The target was a TetR family transcriptional regulator from Mycobacterium: MADLVAASGASIGSIYHHFGGKTELFLAMFEQMANAVDRRIEKTMREAGDGADPRRIFELHVRAYLAAMWENRRLARVLTSEDTPPGFEAARRGRMQAAFRHWMAVLELDRSVRGQLLRRVLVATIAESSLMVAECEDPDDVPAITDAAVEWIDRIIG

The starting binder was a nanobody: QVQLQESGGGLVQAGGSLRLSCAASGRTYSINIMGWYRQAPGKERELVATITLLGRANYADSVRGRFTIARDNAKNTVYLQMNSLNPEDTAVYYCNAKAWYFARGEEEDYWGQGTQVTVSS

Co-folded model of the target and the binder:
């Protein structure tokens, strides 16, 4: 929100009117964030090069996601704030969980109840790490959080 | 956002072999599964074979043991080796890639233009 207001020079009410309401604005901001995540994944995967194994592919997606959260942290903070339109938080969470589960599909985790729990733990780990990254004051904490998340995910998978 | 280019089709006598290739370009980082489908005249498009990023292959019953799918991740290319071909294998063969993007929120199918395989008796 603040970045949009600062960039445009417009009032909050004027911005809401331009987008057709608060819900429409939040959907547009989410689209912007989602596209940024995709662009960062593309950059990360291109720079990593050929022949990555499944663990590395998943790791690179996690790293790309957290990098996108940091790079777009002002937008991320607005999208995760407590002042969002009705139903938006559930929809955002659903999209994020679907993405994490899709990325971890490369791991081919077992389909038992134990594997189902593991998937939930991995989803929670990435989600919490992204919130911490978006709220960082010291940019040096970002790689520390990211490396820890990747290390713990690797240990948890076994 | 993904473009697929097939090659390797043609005319072959029964009992012969052909090797199809499909190169993917564009936003290929999003591709998890690649495969081959075929469509004979007057029939619906049917699955022939799929292969995951890890190399796990799946085959239609009609081709199992005769066809082999392989994937070169470094080249973003999938291959279909077709041996012991018979006239029933005559069809247009389509390359398929299944990709997922965060902004889309769902799996998308991408298709090549198709390559004709004709098996004469």
């Amino acid at each position: 929100m603040a970045d949009l207001v600062a960039a445009s020079g417009a009032s909050i009410g004027s911005i809401y009117h331009h987008f057709g309401g608060k819900t429409e604005l939040f959907l547009a901001m989410f689209e912007q964030m989602a596209n940024a995540v995709d662009r960062r994944i593309e950059k990360t995967m291109r720079e990593a090069g050929d022949g990555a194994d499944p663990r590395r592919i998943f790791e690179l997606h996690v790293r790309a996601y957290l990098a996108a959260m940091w790079e777009n942290r002002r937008l991320a903070r607005v999208l995760t704030s407590e002042d969002t339109p009705p139903g938006f938080e559930a929809a955002r969470r659903g999209r994020m969980q679907a993405a994490f589960r899709h990325w971890m599909a490369v791991l081919e985790l077992d389909r038992s109840v134990r594997g189902q729990l593991l998937r939930r733990v991995l989803v929670a780990t990435i989600a919490e790490s992204s919130l911490m990254v978006a709220e960082c004051e010291d940019p040096d904490d970002v790689p520390a959080i990211t490396d820890a998340a990747v290390e713990w995910i690797d240990r948890i998978i076994g | 956002q993904v473009q697929l280019q097939e090659s390797g089709g043609g005319l072959v006598q029964a009992g012969g072999s052909l090797r199809l290739s499909c190169a993917a370009s564009g936003r290929t980082y999003s591709i998890n599964i690649m495969g081959w489908y075929r469509q004979a005249p007057g029939k619906e498009r049917e699955l022939v074979a799929t292969i995951t990023l890890l190399g796990r292959a799946n085959y239609a019953d009609s081709v199992r043991g005769r066809f082999t799918i392989a994937r070169d991740n470094a080249k973003n290319t999938v291959y279909l080796q077709m041996n012991s071909l018979n006239p029933e294998d005559t069809a247009v063969y389509y390359c398929n890639a299944k990709a997922w993007y965060f902004a889309r929120g769902e799996e998308e199918d991408y298709w090549g233009q198709g390559t004709q395989v004709t098996v004469s008796s």

The site was mostly helical. The binder's CDR3 loop placed Phe102 among target Phe30, Ala34, Val37, Arg95, Met96, Ala99 and Trp103. CDR1 lay against target Ile41 and Glu42, and CDR2 reached target Pro54, Ile57 and Glu108. Numbering is sequential along each chain and follows no antibody scheme.

All structures and outcomes described here were computed, and none was measured. Each step modified the best design so far, termed the parent sequence.

## Step 1: Position 32

Taken on its own, changing binder asparagine 32 to threonine appeared neutral for predicted binding. A hydrogen bond to target His102 was lost, as was the salt bridge from binder Arg27 to target Glu42, suggesting that neither was essential. The parent sequence was kept.

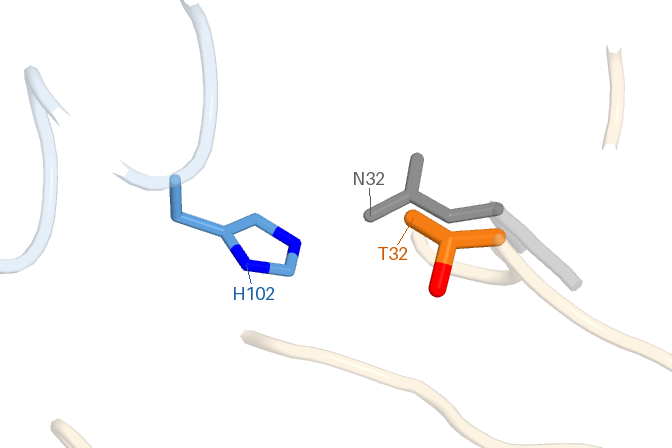
Asparagine 32 to threonine beside target His102, with the old side chain gray, the new one orange and target residues blue. Dashes in these pictures mark polar contacts in a single prediction; a bond that most other predictions lack is treated as absent in the text.

## Step 2: Positions 102 and 103

With phenylalanine 102 changed to asparagine and alanine 103 to lysine, the binder was predicted to bind far less readily. It could not be placed reliably on the target. Losing an aromatic ring from a largely hydrophobic pocket was a plausible cause, although the long, charged lysine may have contributed.

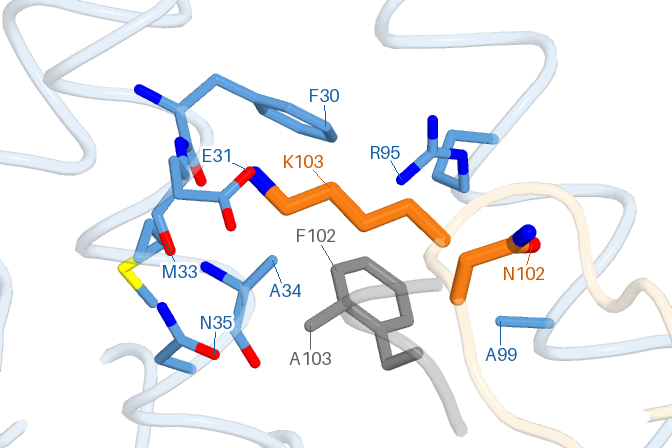
Phenylalanine 102 to asparagine and alanine 103 to lysine, overlaid on the parent pose near target Phe30, Ala34 and Arg95.

## Step 3: Positions 101 and 103

Changing binder tyrosine 101 to histidine and alanine 103 to asparagine weakened predicted binding. Position 101 still only grazed target Asp38, while binder Asn103 added hydrogen bonds to target Asn35 and Asp38. The contacts did not explain the decline, though new hydrogen bonds need not repay the cost of stripping water from polar groups.

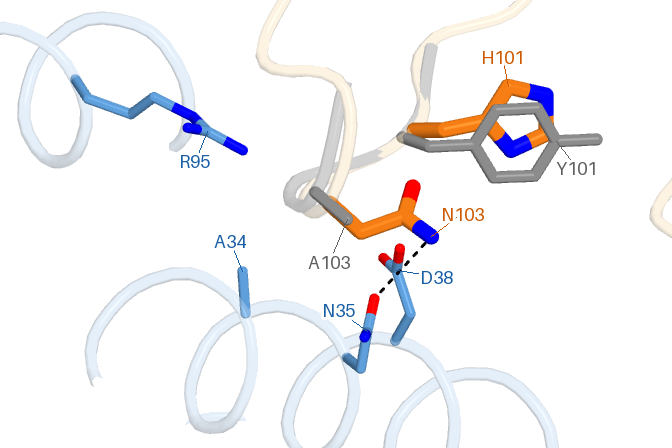
Tyrosine 101 to histidine and alanine 103 to asparagine near target Asn35 and Asp38.

## Step 4: Positions 29 and 105

Taken together, binder tyrosine 29 to proline and glycine 105 to leucine appeared to disfavor modelled binding. The tyrosine had rested on target Ile41, Glu42 and Met45, whereas the glycine scarcely reached target Arg95. No dependable pose emerged, and either substitution could have altered a loop's shape.

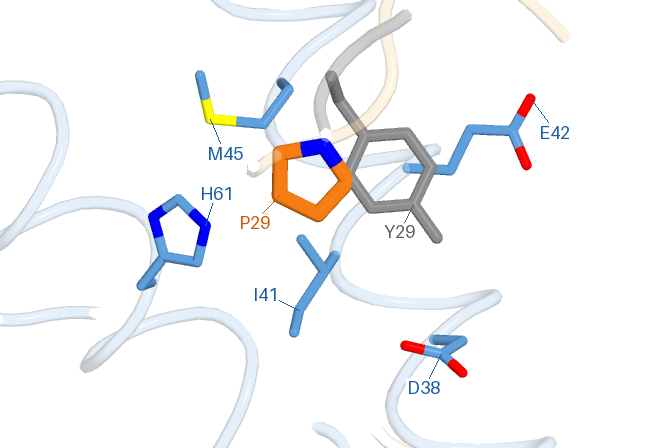
Tyrosine 29 to proline near target Ile41, Glu42 and Met45.

## Step 5: Positions 29 and 103

After tyrosine 29 was changed to arginine and alanine 103 to phenylalanine, the binder was expected to bind much less readily. Its placement was uncertain. Arginine may have suited the nonpolar surface of target Ile41 poorly, or phenylalanine may have been too large for the alanine's place beside target Ala34 and Asn35.

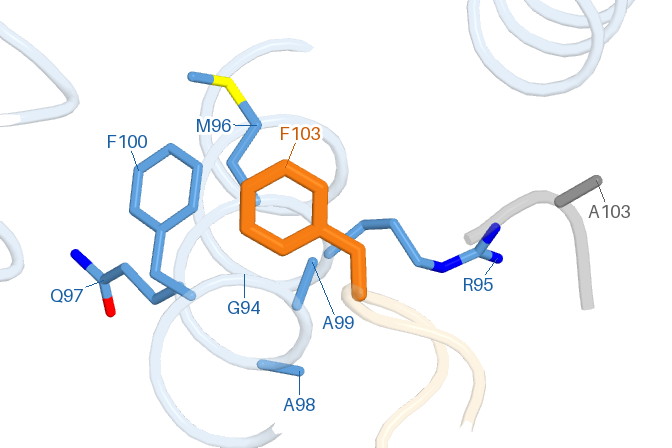
Alanine 103 to phenylalanine, overlaid on the parent pose near target Arg95, Met96 and Ala99.

## Step 6: Positions 53 and 54

The consequence of changing binder leucine 53 to valine and leucine 54 to alanine was stronger predicted binding, and both entered the parent sequence. Position 53 moved from target Ile57 to Val106, while position 54 largely withdrew from target Pro54 and Glu108. Smaller side chains may have let CDR2 settle more easily, but the contacts showed no clear gain.

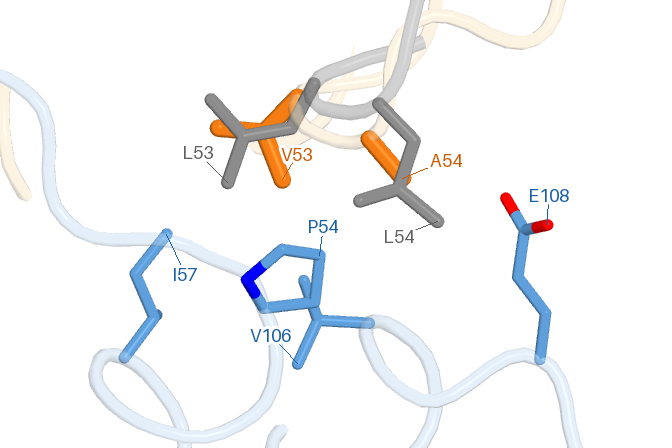
Leucine 53 to valine and leucine 54 to alanine near target Pro54, Ile57, Val106 and Glu108.

## Step 7: Positions 52 and 102

As a pair, binder threonine 52 to serine and phenylalanine 102 to isoleucine were predicted to disfavor binding. Position 52 remained in marginal contact with target Glu108. Isoleucine no longer reached target Phe30 or Trp103, and binder Ala103 lost its packing against target Ala34 and Asn35. Branching close to the backbone may have fitted the pocket poorly.

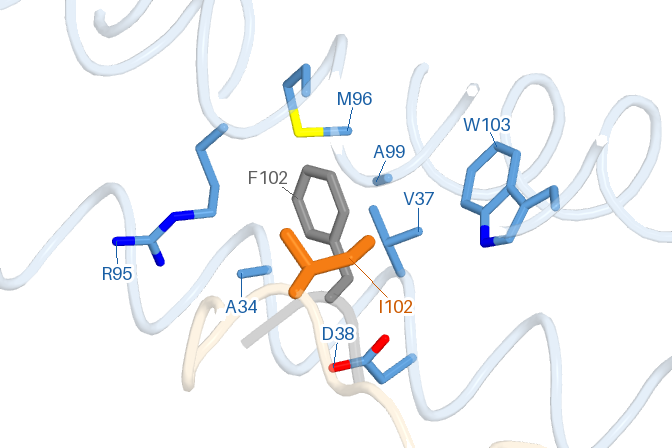
Phenylalanine 102 to isoleucine near target Val37, Met96 and Trp103.

## Step 8: Positions 56 and 104

With arginine 56 changed to glutamine and arginine 104 to asparagine, the binder bound less readily in the model. Glutamine still touched target Glu108 but could not preserve the salt bridge, while position 104 stayed peripheral to target Arg95. The lost charge pair was the likelier cause, although it was not tested alone.

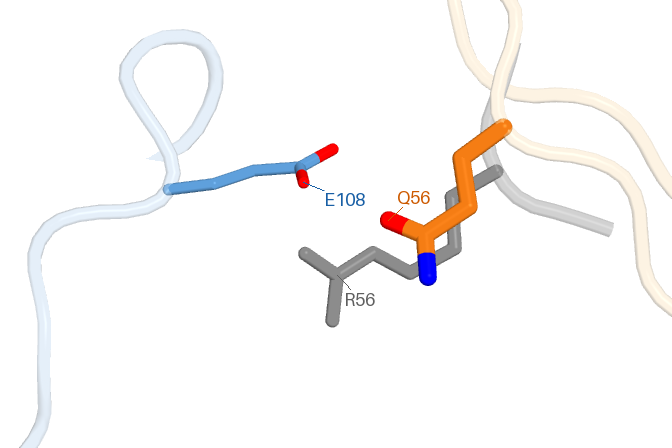
Arginine 56 to glutamine beside target Glu108.

## Step 9: Positions 29 and 100

Changing binder tyrosine 29 to tryptophan and tryptophan 100 to asparagine resulted in weaker computed binding. Position 29, by now lying on target Met45 and Arg46, shifted to Ile41 and Glu42. Binder Asn100 hydrogen-bonded to target His102 but lost contact with Ala99, and the salt bridge from binder Arg27 disappeared. Reduced nonpolar coverage at position 100 was one possible explanation.

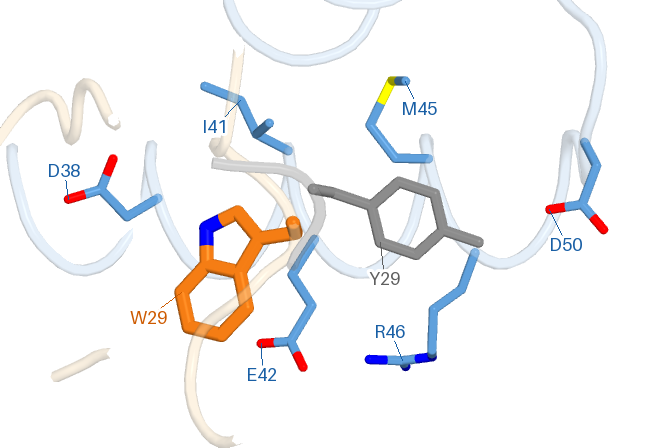
Tyrosine 29 to tryptophan near target Ile41, Glu42, Met45 and Arg46.

## Step 10: Position 100

On its own, binder tryptophan 100 to tyrosine appeared to favor predicted binding, and it was carried forward. Tyrosine kept the contacts with target Ala99 and His102 and also reached target Trp103. The smaller ring may have fitted this helical surface better.

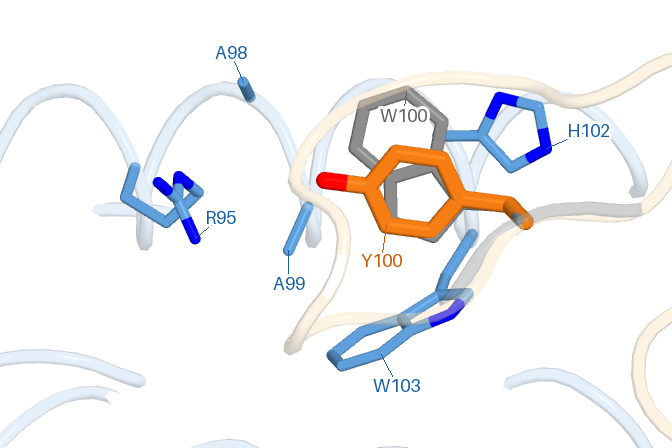
Tryptophan 100 to tyrosine near target Ala99, His102 and Trp103.

## Step 11: Position 100

With tyrosine 100 changed to methionine, the binder was predicted to bind about as before. Methionine retained target His102 and exchanged target Ala99 and Trp103 for Ala98, suggesting that a flexible nonpolar chain could stand in for a ring. Tyrosine remained in the parent sequence.

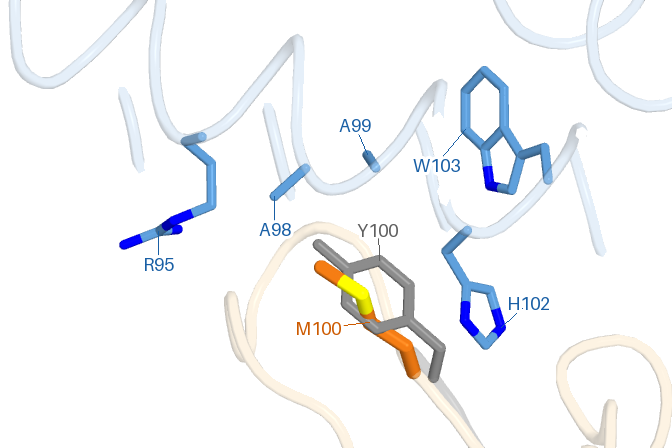
Tyrosine 100 to methionine near target Ala98, Ala99 and His102.

## Step 12: Positions 29 and 107

Changing binder tyrosine 29 to phenylalanine and glutamate 107 to proline strengthened modelled binding, and both were retained. The ring at 29 moved from target Met45 and Arg46 to cover Ile41, Glu42 and Met45, while position 107 stayed against target His102. Binder Ala103 regained a backbone hydrogen bond to target Arg95, although binder Tyr100 left target Trp103. A more hydrophobic ring or a stiffer CDR3 could each have helped.

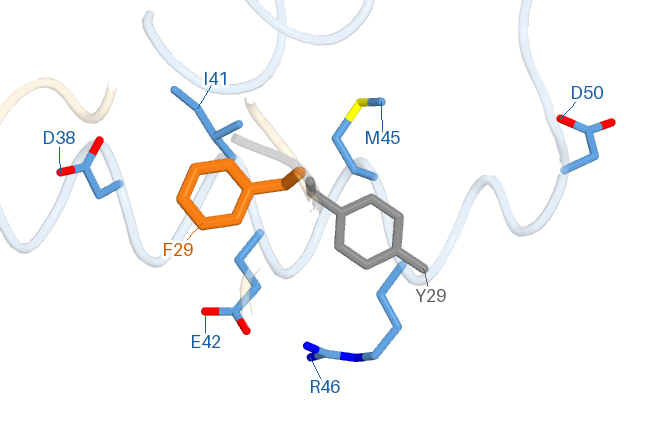
Tyrosine 29 to phenylalanine near target Ile41, Glu42 and Met45.

## Step 13: Positions 54 and 102

Together, binder alanine 54 to aspartate and phenylalanine 102 to leucine were predicted to disfavor binding strongly. Leucine kept most pocket contacts, losing target Ala99. Aspartate left target Pro54, Val106 and Glu108 and merely brushed Arg119. Binder Thr52 also lost a hydrogen bond to target Glu108, consistent with repulsion between the two carboxylates displacing CDR2.

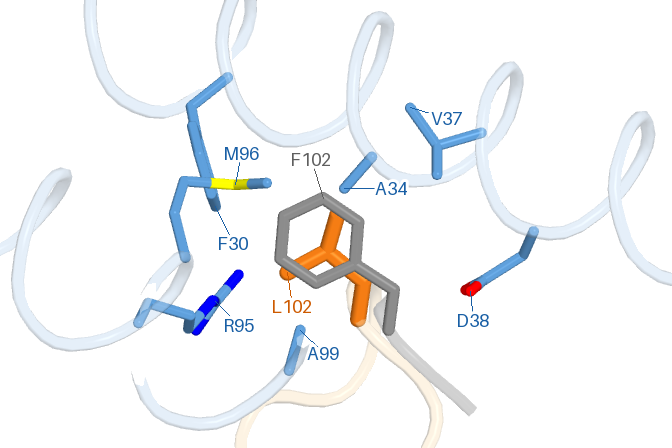
Phenylalanine 102 to leucine near target Phe30, Val37 and Ala99.

## Step 14: Position 100

When tyrosine 100 was changed back to tryptophan, the binder was expected to bind less readily. Both rings lay on target Ala99 and His102, but binder Ala103 lost its hydrogen bond to target Arg95, and binder Pro107 lost its packing on target His102. The larger ring may have disturbed the surrounding loop, in agreement with step 10.

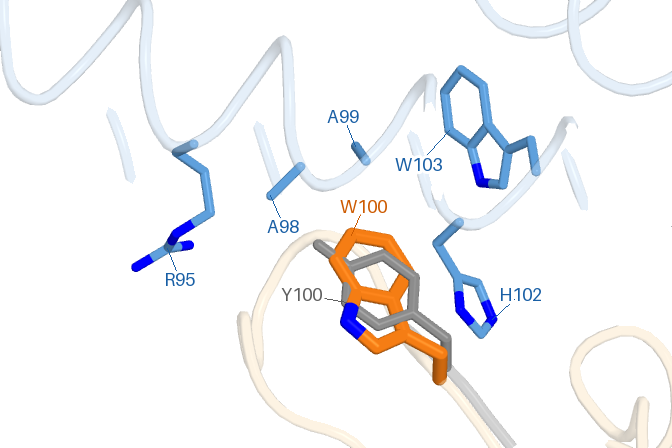
Tyrosine 100 to tryptophan near target Arg95, Ala99 and His102.

## Step 15: Positions 101 and 102

The consequence of changing binder tyrosine 101 to phenylalanine and phenylalanine 102 to aspartate was much weaker predicted binding, with no trustworthy pose. Position 101 had made little contact. The more probable cause was therefore a negative charge directed at the hydrophobic pocket, close to target Asp38.

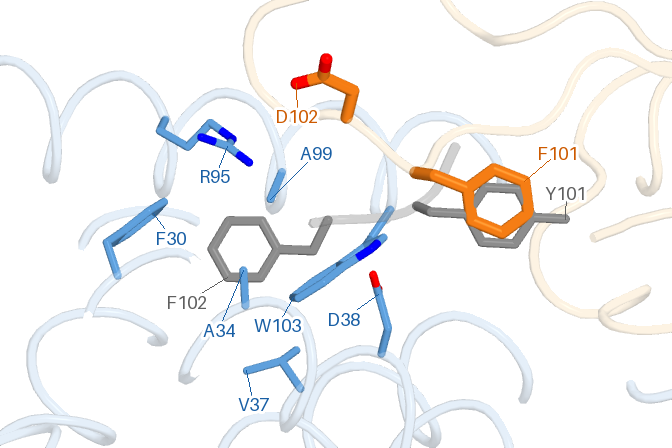
Tyrosine 101 to phenylalanine and phenylalanine 102 to aspartate, overlaid on the parent pose near target Phe30, Val37 and Asp38.

## Step 16: Position 102

Taken alone, binder phenylalanine 102 to leucine appeared neutral for computed binding, and the parent sequence stood. Leucine covered less of the pocket but retained target Ala34, Val37 and Met96, along with the backbone hydrogen bonds to target Asp38 and Arg95. This implicated binder Asp54, alone or in combination with the leucine, in the large loss at step 13.

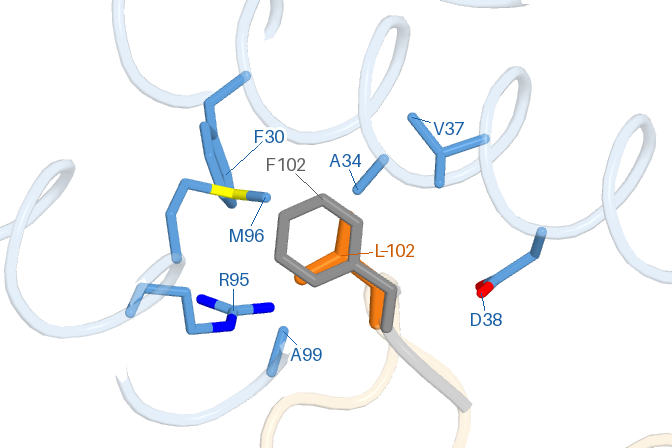
Phenylalanine 102 to leucine near target Ala34, Val37 and Met96.

## Step 17: Positions 30 and 52

With serine 30 changed to glycine and threonine 52 to asparagine, the binder was predicted to bind more readily, and both were adopted. Position 30 made no persistent contact before or after, and position 52 gave up its hydrogen bond to target Glu108. Binder Ala54 settled onto target Pro54, while binder Phe29 and Val53 left target Met45 and Val106, respectively. These contacts did not readily explain the gain.

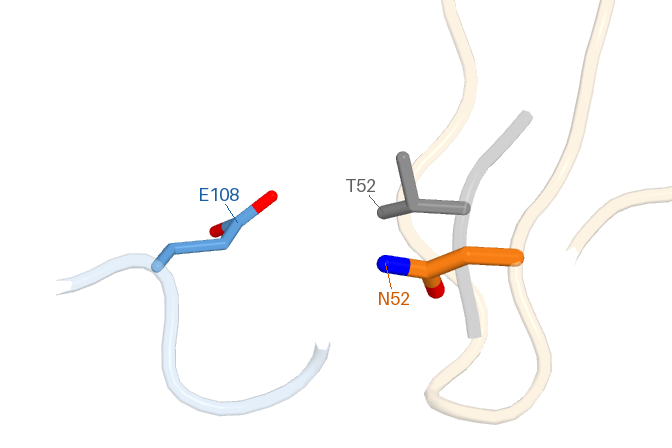
Threonine 52 to asparagine beside target Glu108.

## The resulting design

Step 17 gave the best design overall, with far better predicted binding than the starting nanobody: QVQLQESGGGLVQAGGSLRLSCAASGRTFGINIMGWYRQAPGKERELVATINVAGRANYADSVRGRFTIARDNAKNTVYLQMNSLNPEDTAVYYCNAKAYYFARGEPEDYWGQGTQVTVSS

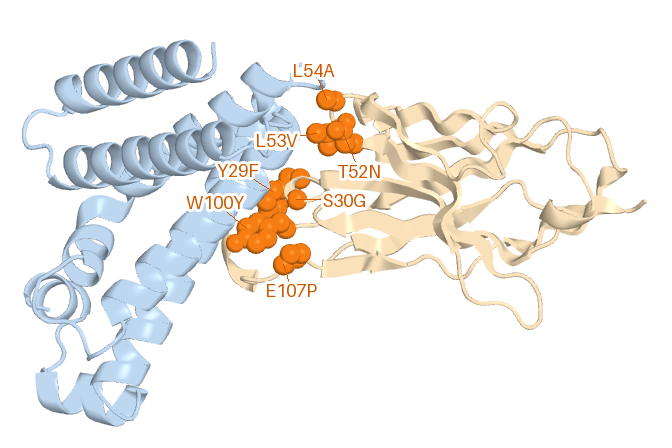
The final complex, with the target pale blue, the binder pale orange and side chains that differ from the start as orange spheres.

The predictions favored an interface centered on a hydrophobic residue at binder position 102, with the backbone at 102 and 103 hydrogen-bonded to target Asp38 and Arg95. Phenylalanine and leucine served comparably at 102. Alanine was favored at 103, although larger residues there were tried only in paired substitutions. At binder position 100, tyrosine or methionine suited the surface around target His102 better than tryptophan.

Around this center, the favored binder placed Phe29 on target Ile41 and Glu42, the small nonpolar Val53 and Ala54 on target Ile57 and Pro54, and the positively charged Arg56 against target Glu108. It also carried Gly30, Asn52 and Pro107. None of these surrounding preferences was tested in isolation. With the same caution, the predictions argued against polar or charged residues at binder position 102, bulk at 103, proline or arginine at 29, loss of the positive charge at 56, and an acidic residue at 54.